Exploring the interface of a minibinder against a Dabb family protein

The target was a Dabb family protein from Vallitalea: MIRHVVMFKFLEEAGGSGRLENLLKAKALLEGLVGKVPEIKWLHVGLNHEEADDENYDLVLTVDVETIDDLEAYQINPDHKMVGGFIKQVVCGRACVDYAI

The starting design was a 74-residue minibinder: SYIEFLEGLSAEELEELYLEAIEYIEEQGERYGYLADLFRKIYEEIKGMSDEEFREKAIRELDFFFMVFPEYLQ

Predicted structure:
Amino acid sequence: MIRHVVMFKFLEEAGGSGRLENLLKAKALLEGLVGKVPEIKWLHVGLNHEEADDENYDLVLTVDVETIDDLEAYQINPDHKMVGGFIKQVVCGRACVDYAI
Amino acid sequence: SYIEFLEGLSAEELEELYLEAIEYIEEQGERYGYLADLFRKIYEEIKGMSDEEFREKAIRELDFFFMVFPEYLQ
């Protein structure tokens, strides 16, 4: 099992919308991948807590897939690409770790 | 995207569809309550705008809605 963890930092404003609106939209789009991308075994979206440090990243995505090959299939999936296209427009930072569990 | 379809609709048709989208989001369960609240907040901001301004924002929000719930169109 591979755990794919991605953290995003959001722009204050992008696409005519503020950070919170774009954050909630990204959350909904990411959660919507469950059932659309067959490689997803588990998915969770976490948001930086309102009382936490503002310098923290804003959103963490955790996705479990069976293998590294399945991670690649997930990443090139058309539904994932559409969601990635939205996220790319609204973020200014990305960090990722893929590890065996 | 669903932009071409939505650009074919009037402001009145987009408004009707937008309000239906809010109801649909609410029917999907409590985990989507934040999304329904967001759509309501945006609706309150744009409902008094010109038809052109309303259409512009509503089209973007409905395009997003269809990306999350493509089964709505079936």

The site centred on a target helix where nonpolar Leu24, Ala28 and Leu29 lay among charged Glu21, Lys25, Lys27 and Glu31, with the target's Lys36 and Met82 nearby. The binder faced it mainly with its third and fourth helices. All structures and outcomes were computed rather than measured, with binding changes reflecting how a structure prediction model rated each interface. Each mutant was compared with the parent, the best design up to that point.

The first mutant, F64E/V68F, changed the binder's fourth helix, where Phe64 touched target Lys25 and Leu29, and Val68 touched target Ala28 and Leu29. It scored far below the parent, and the model could not place it reliably. Burying a charge or crowding the surface with a larger ring could each explain this.

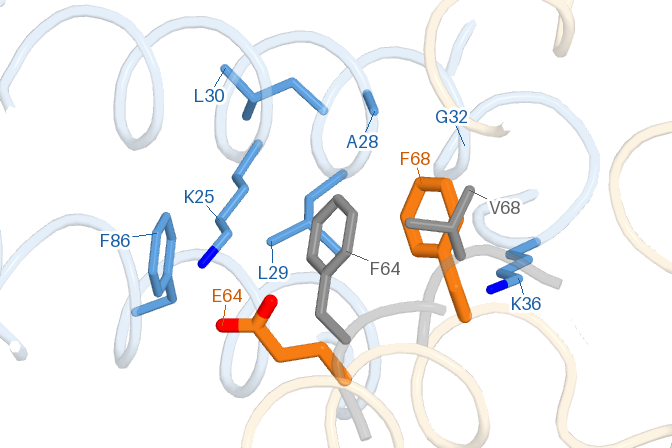
F64E/V68F near target Lys25, Ala28 and Leu29, with old side chains in gray, new ones in orange and target residues in blue. Dashes in these pictures mark polar contacts in a single prediction; some don't hold up in repeat predictions, and the text doesn't count them.

Y32W replaced a third-helix tyrosine that had no lasting contact with the target. The mutant was a far better predicted binder and became the parent. Trp32 lay against target Ala28 and Glu31, and binder Tyr34 now touched Ala28 too. The larger indole ring probably reached surface that tyrosine had left uncovered.

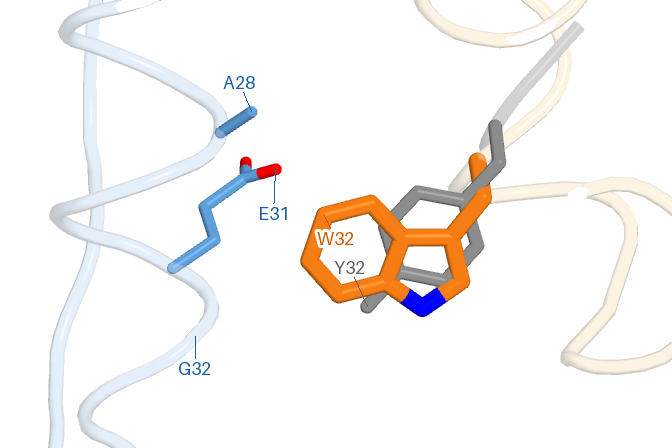
Y32W beside target Ala28, Glu31 and Gly32.

Next came Y34W/E61H. Binder Tyr34 rested on target Leu24, Lys27 and Ala28, hydrogen bonding to Glu31 and the Ala28 backbone, while binder Glu61 formed a salt bridge with target Lys25. The pair ranked far worse, leaving the binding geometry uncertain. Tryptophan lacks tyrosine's hydroxyl and histidine lacks glutamate's negative charge, so either replacement may have been responsible.

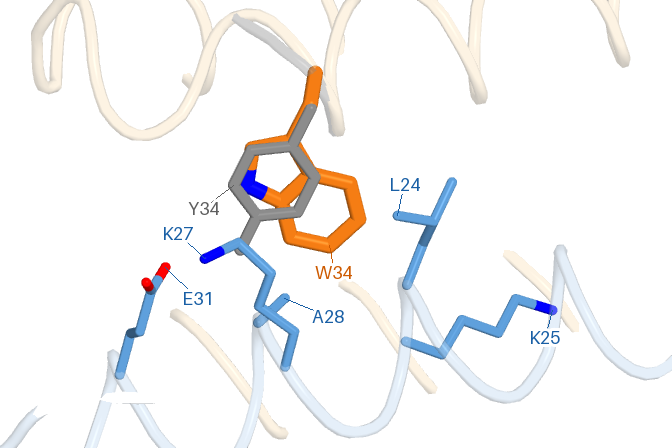
Y34W overlaid on the parent's pose, near target Leu24, Lys27, Ala28 and Glu31.

L38K altered a third-helix leucine that leaned against target Glu21 and Lys25. This replacement was predicted to impair binding severely, and no dependable complex emerged. Although lysine might pair with Glu21, it would also bring positive charge near Lys25. Leucine probably suited the hydrocarbon stems of those side chains better.

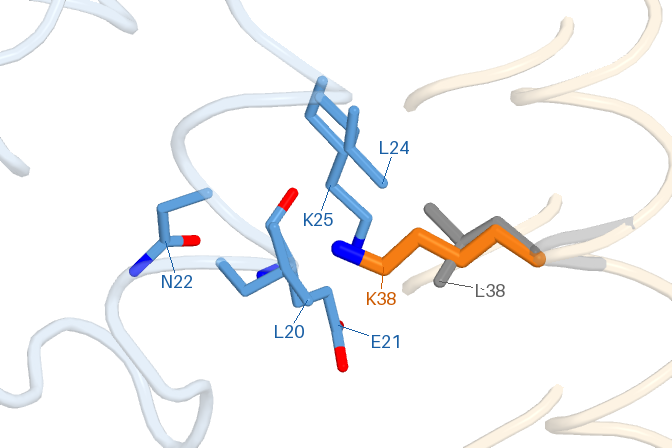
L38K overlaid on the parent's pose, near target Glu21, Leu24 and Lys25.

W32Y/E53A removed the binder tryptophan touching target Ala28 and Glu31, along with a fourth-helix glutamate that had no regular target partner. It underperformed in silico by a wide margin. Neither new residue held a contact, and binder Tyr34 lost its packing against Ala28. The smaller ring seemed the likelier cause, though this pair did not separate the two effects.

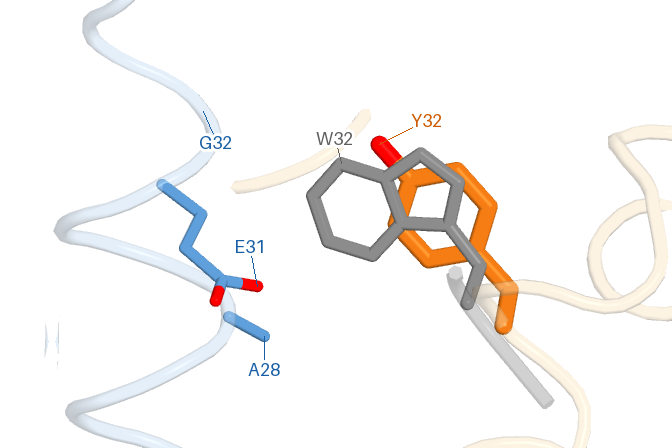
W32Y next to target Ala28, Glu31 and Gly32.

In L38V/R60L, the binder's outgoing leucine touched target Glu21 and Lys25, whereas its arginine only grazed target Gly15. The mutant ranked far below the parent. Val38 touched target Leu24 instead, and Leu60 made no persistent contact. Valine is shorter and less favorable in helices than leucine, which may have mattered, as may the loss of arginine.

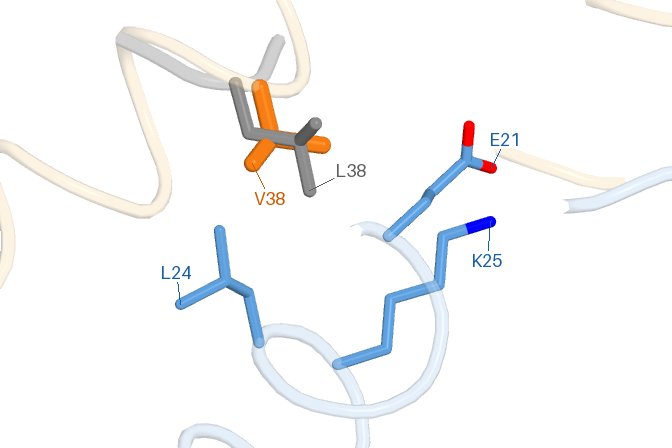
L38V among target Glu21, Leu24 and Lys25.

Y34R exchanged the binder ring that spanned target Leu24, Lys27 and Ala28 and hydrogen bonded to Glu31. The result was a far poorer predicted binder. Arg34 retained only the Leu24 contact, while binder Arg60 gained a hydrogen bond to target Ser17 and approached the like charge of Lys25. A flexible, charged chain apparently could not stand in for tyrosine's flat ring and hydroxyl.

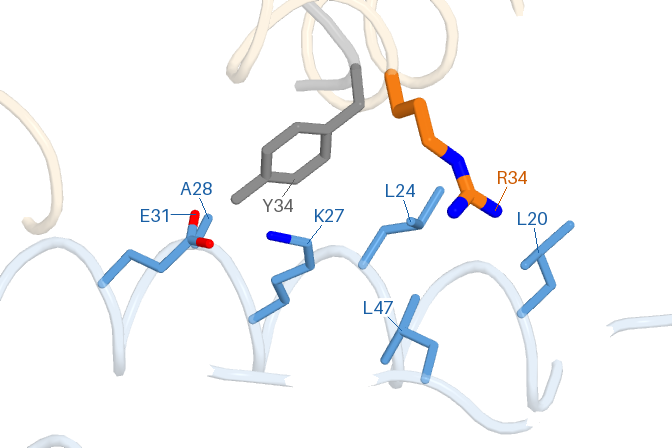
Y34R with target Leu24, Lys27, Ala28 and Glu31.

G33E/K57R changed a third-helix glycine with no stable target contact and a fourth-helix lysine that paired with target Glu21 while lying near target Lys25. It scored above the parent and was carried forward. Glu33 found no partner, but Arg57 kept the salt bridge without the close approach to Lys25. That may have eased repulsion, although binder Arg60 now sat near the same lysine, so the contacts gave no clean explanation.

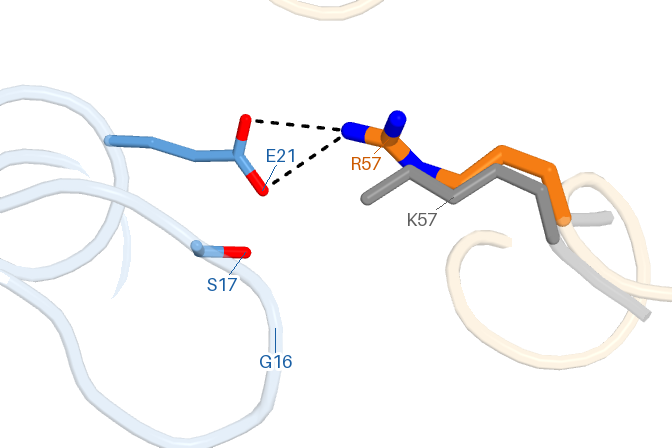
K57R near target Gly16, Ser17 and Glu21.

Y34F/R60S took the hydroxyl from binder Tyr34, which hydrogen bonded to target Glu31 and the Ala28 backbone, and shortened binder Arg60, by now bonded to the backbone of target Gly15. This mutant ranked worse. Phe34 still covered target Leu24, Lys27 and Ala28 but made neither hydrogen bond, and Ser60 had no consistent contact. The lost bonds at either position plausibly outweighed a new salt bridge between binder Arg31 and target Glu31.

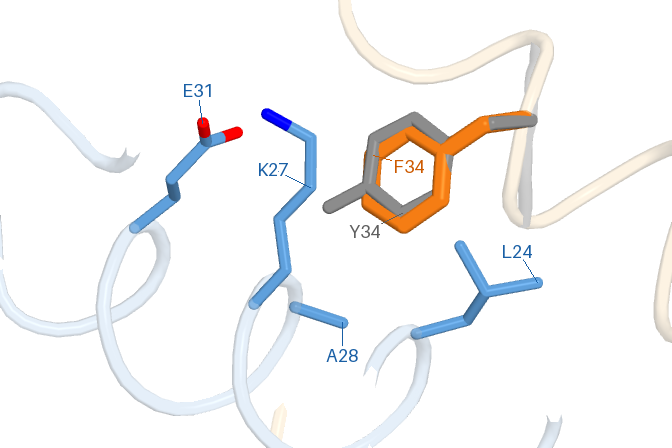
Y34F against target Leu24, Lys27, Ala28 and Glu31.

E33G restored glycine where the binder's glutamate had no steady partner on the target. Predicted binding was essentially unchanged, and the parent kept Glu33. Glycine did not engage the target either, which suggested that the earlier gain from G33E/K57R had come mainly from the arginine.

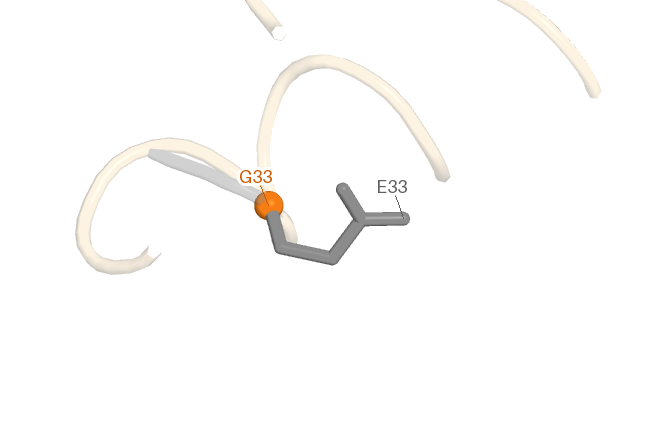
E33G, with no target residue near enough to be shown.

L38N/M67D involved both contacting helices. Binder Leu38 touched target Glu21, while binder Met67 lay against target Met82 and made a backbone hydrogen bond with target Lys36. The mutant scored far below the parent and had no trustworthy placement. Both replacements put short polar groups where nonpolar chains had been, and shedding their water was probably costly.

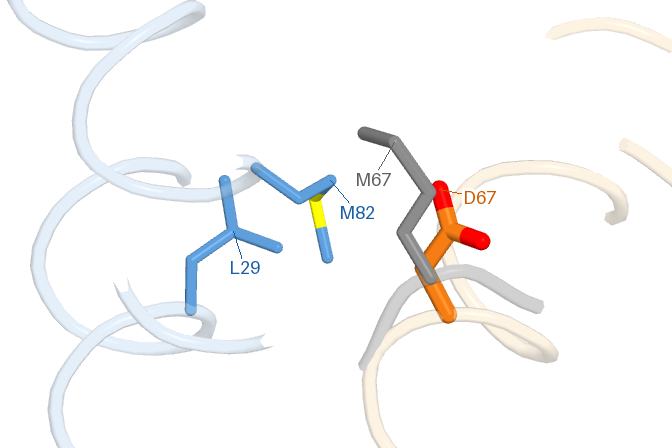
M67D near target Leu29 and Met82.

W32Y was then made alone, in a parent whose Trp32 contacted target Ala28, Glu31 and Gly32. It was predicted to impair binding greatly. Tyr32 held none of those contacts, and binder Tyr34 lost both its packing against Ala28 and its hydrogen bond to Glu31. A new bond from binder Arg60 to target Ser17 did not compensate. Tryptophan thus appeared both to cover the target and to help seat Tyr34.

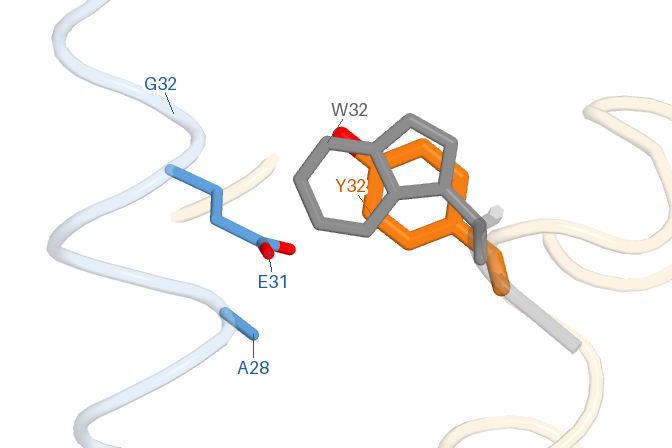
W32Y alongside target Ala28, Glu31 and Gly32.

R57K/E61D shortened two fourth-helix side chains while preserving their charges. Arg57 had formed a salt bridge with target Glu21, and Glu61 another with target Lys25. The mutant outperformed the parent in silico and took its place. Both bridges survived, and Lys57 added a hydrogen bond to target Ser17, although each new residue also lay near a like charge.

Elsewhere, binder Leu38, Ile42 and Phe64 gained contacts with target Leu24, Glu21 and Ala28, respectively, while binder Arg60 left target Gly15 and Lys25. The shorter pair may have let the helices settle closer. Since arginine had seemed preferable alongside Glu61, the best residue at 57 may depend on its neighbor.

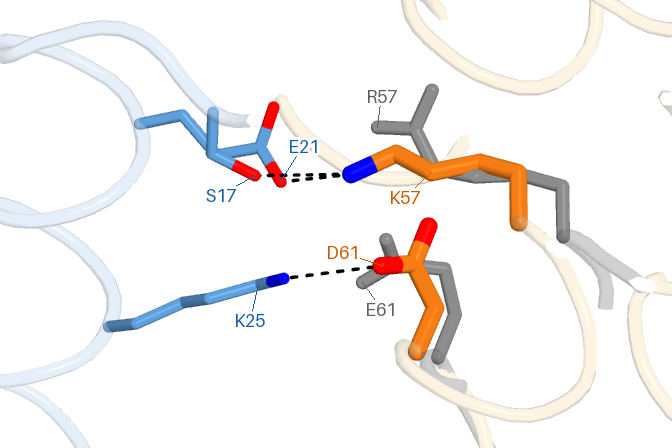
R57K/E61D facing target Ser17, Glu21 and Lys25.

W32K/D61S replaced the binder's indole over target Ala28 and Glu31 and its aspartate paired with target Lys25. It ranked far worse, and the model settled on no convincing arrangement. Losing the broad aromatic surface, the salt bridge or both could account for that.

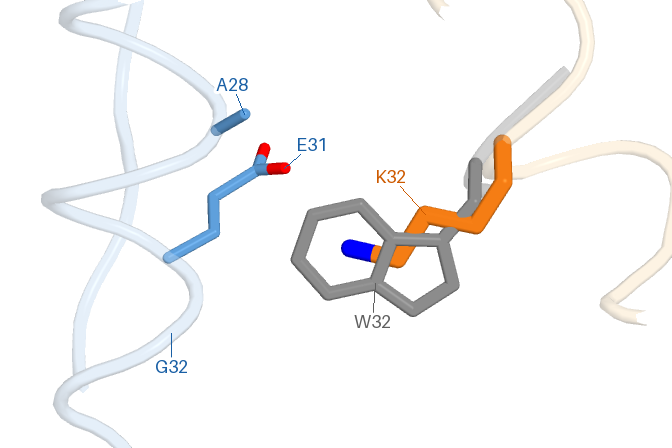
W32K by target Ala28, Glu31 and Gly32.

F64D/M67I changed binder Phe64, which covered target Lys25, Ala28 and Leu29, and binder Met67, which met target Met82 and Lys36. A much poorer predicted binder resulted, with no reliable docking position. As with glutamate earlier, an acid at 64 probably suited the nonpolar patch badly, but the branched isoleucine may also have contributed.

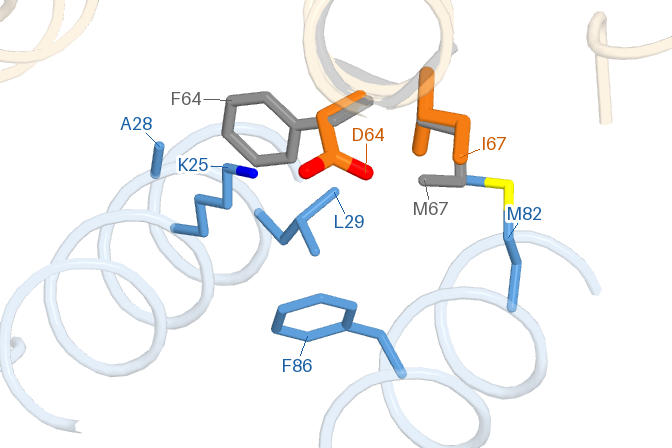
F64D/M67I overlaid on the parent's pose, near target Lys25, Ala28, Leu29 and Met82.

Y34F/L38M altered the binder tyrosine bonded to target Ala28 and Glu31 and the binder leucine touching target Glu21 and Leu24. It scored far below the parent. The binder shifted in the model, with Phe34 meeting target Gly85 and Gln89, and Met38 meeting target Met82. Binder Trp32 lost its contact with target Glu31, and binder Met67 its bond to target Lys36. The hydroxyl, leucine's shape or both may have helped specify the original position.

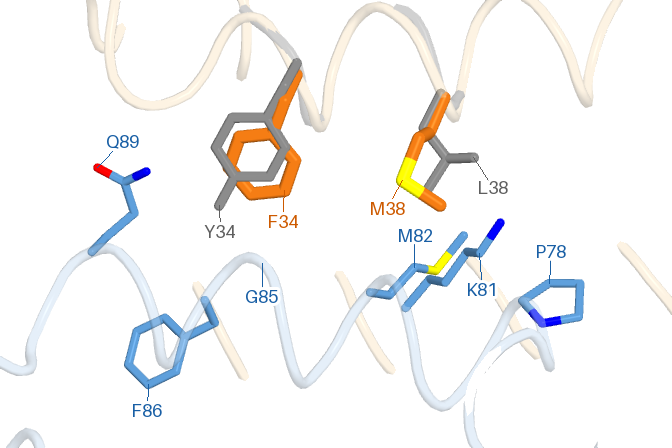
Y34F/L38M near target Met82, Gly85 and Gln89, with the parent overlaid on the mutant's pose.

The best design overall came from the R57K/E61D mutant. It differed from the start by Y32W/G33E/E61D, ranked far better than it, and had a confidently predicted interface.

Its sequence was: SYIEFLEGLSAEELEELYLEAIEYIEEQGERWEYLADLFRKIYEEIKGMSDEEFREKAIRDLDFFFMVFPEYLQ

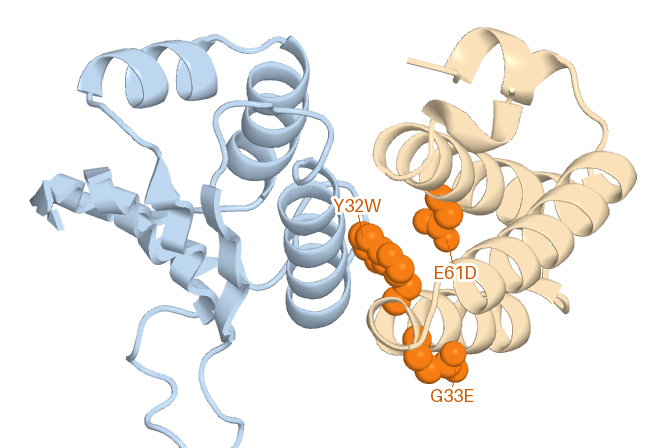
The final complex, with the target in pale blue, the binder in pale orange and side chains that differ from the start as orange spheres.

Against this target, the predictions favored a binder that surrounded the target's small Ala28 with aromatic and aliphatic side chains. The clearest preferences, each backed by a single replacement, were tryptophan over tyrosine at binder position 32, tyrosine over arginine at 34, and leucine over lysine at 38. Tyr34 offered both a packing surface and a hydrogen bond to target Glu31. Binder Leu35, Phe64 and Val68 completed the nonpolar cover around target Ala28 and Leu29, while binder Met67 and Pro70 reached target Met82 and Lys36, respectively, though none of these was tested alone.

At the charged edge, the predictions favored a positive residue at binder position 57 for target Glu21 and an acid at 61 for target Lys25, with lysine and aspartate the best combination tried. Binder position 33 accepted glycine or glutamate. The changes to avoid, judging partly from paired replacements, were smaller side chains at 32, departures from tyrosine at 34 or leucine at 38, and charged or polar groups in place of the nonpolar contacts at 38, 64 and 67.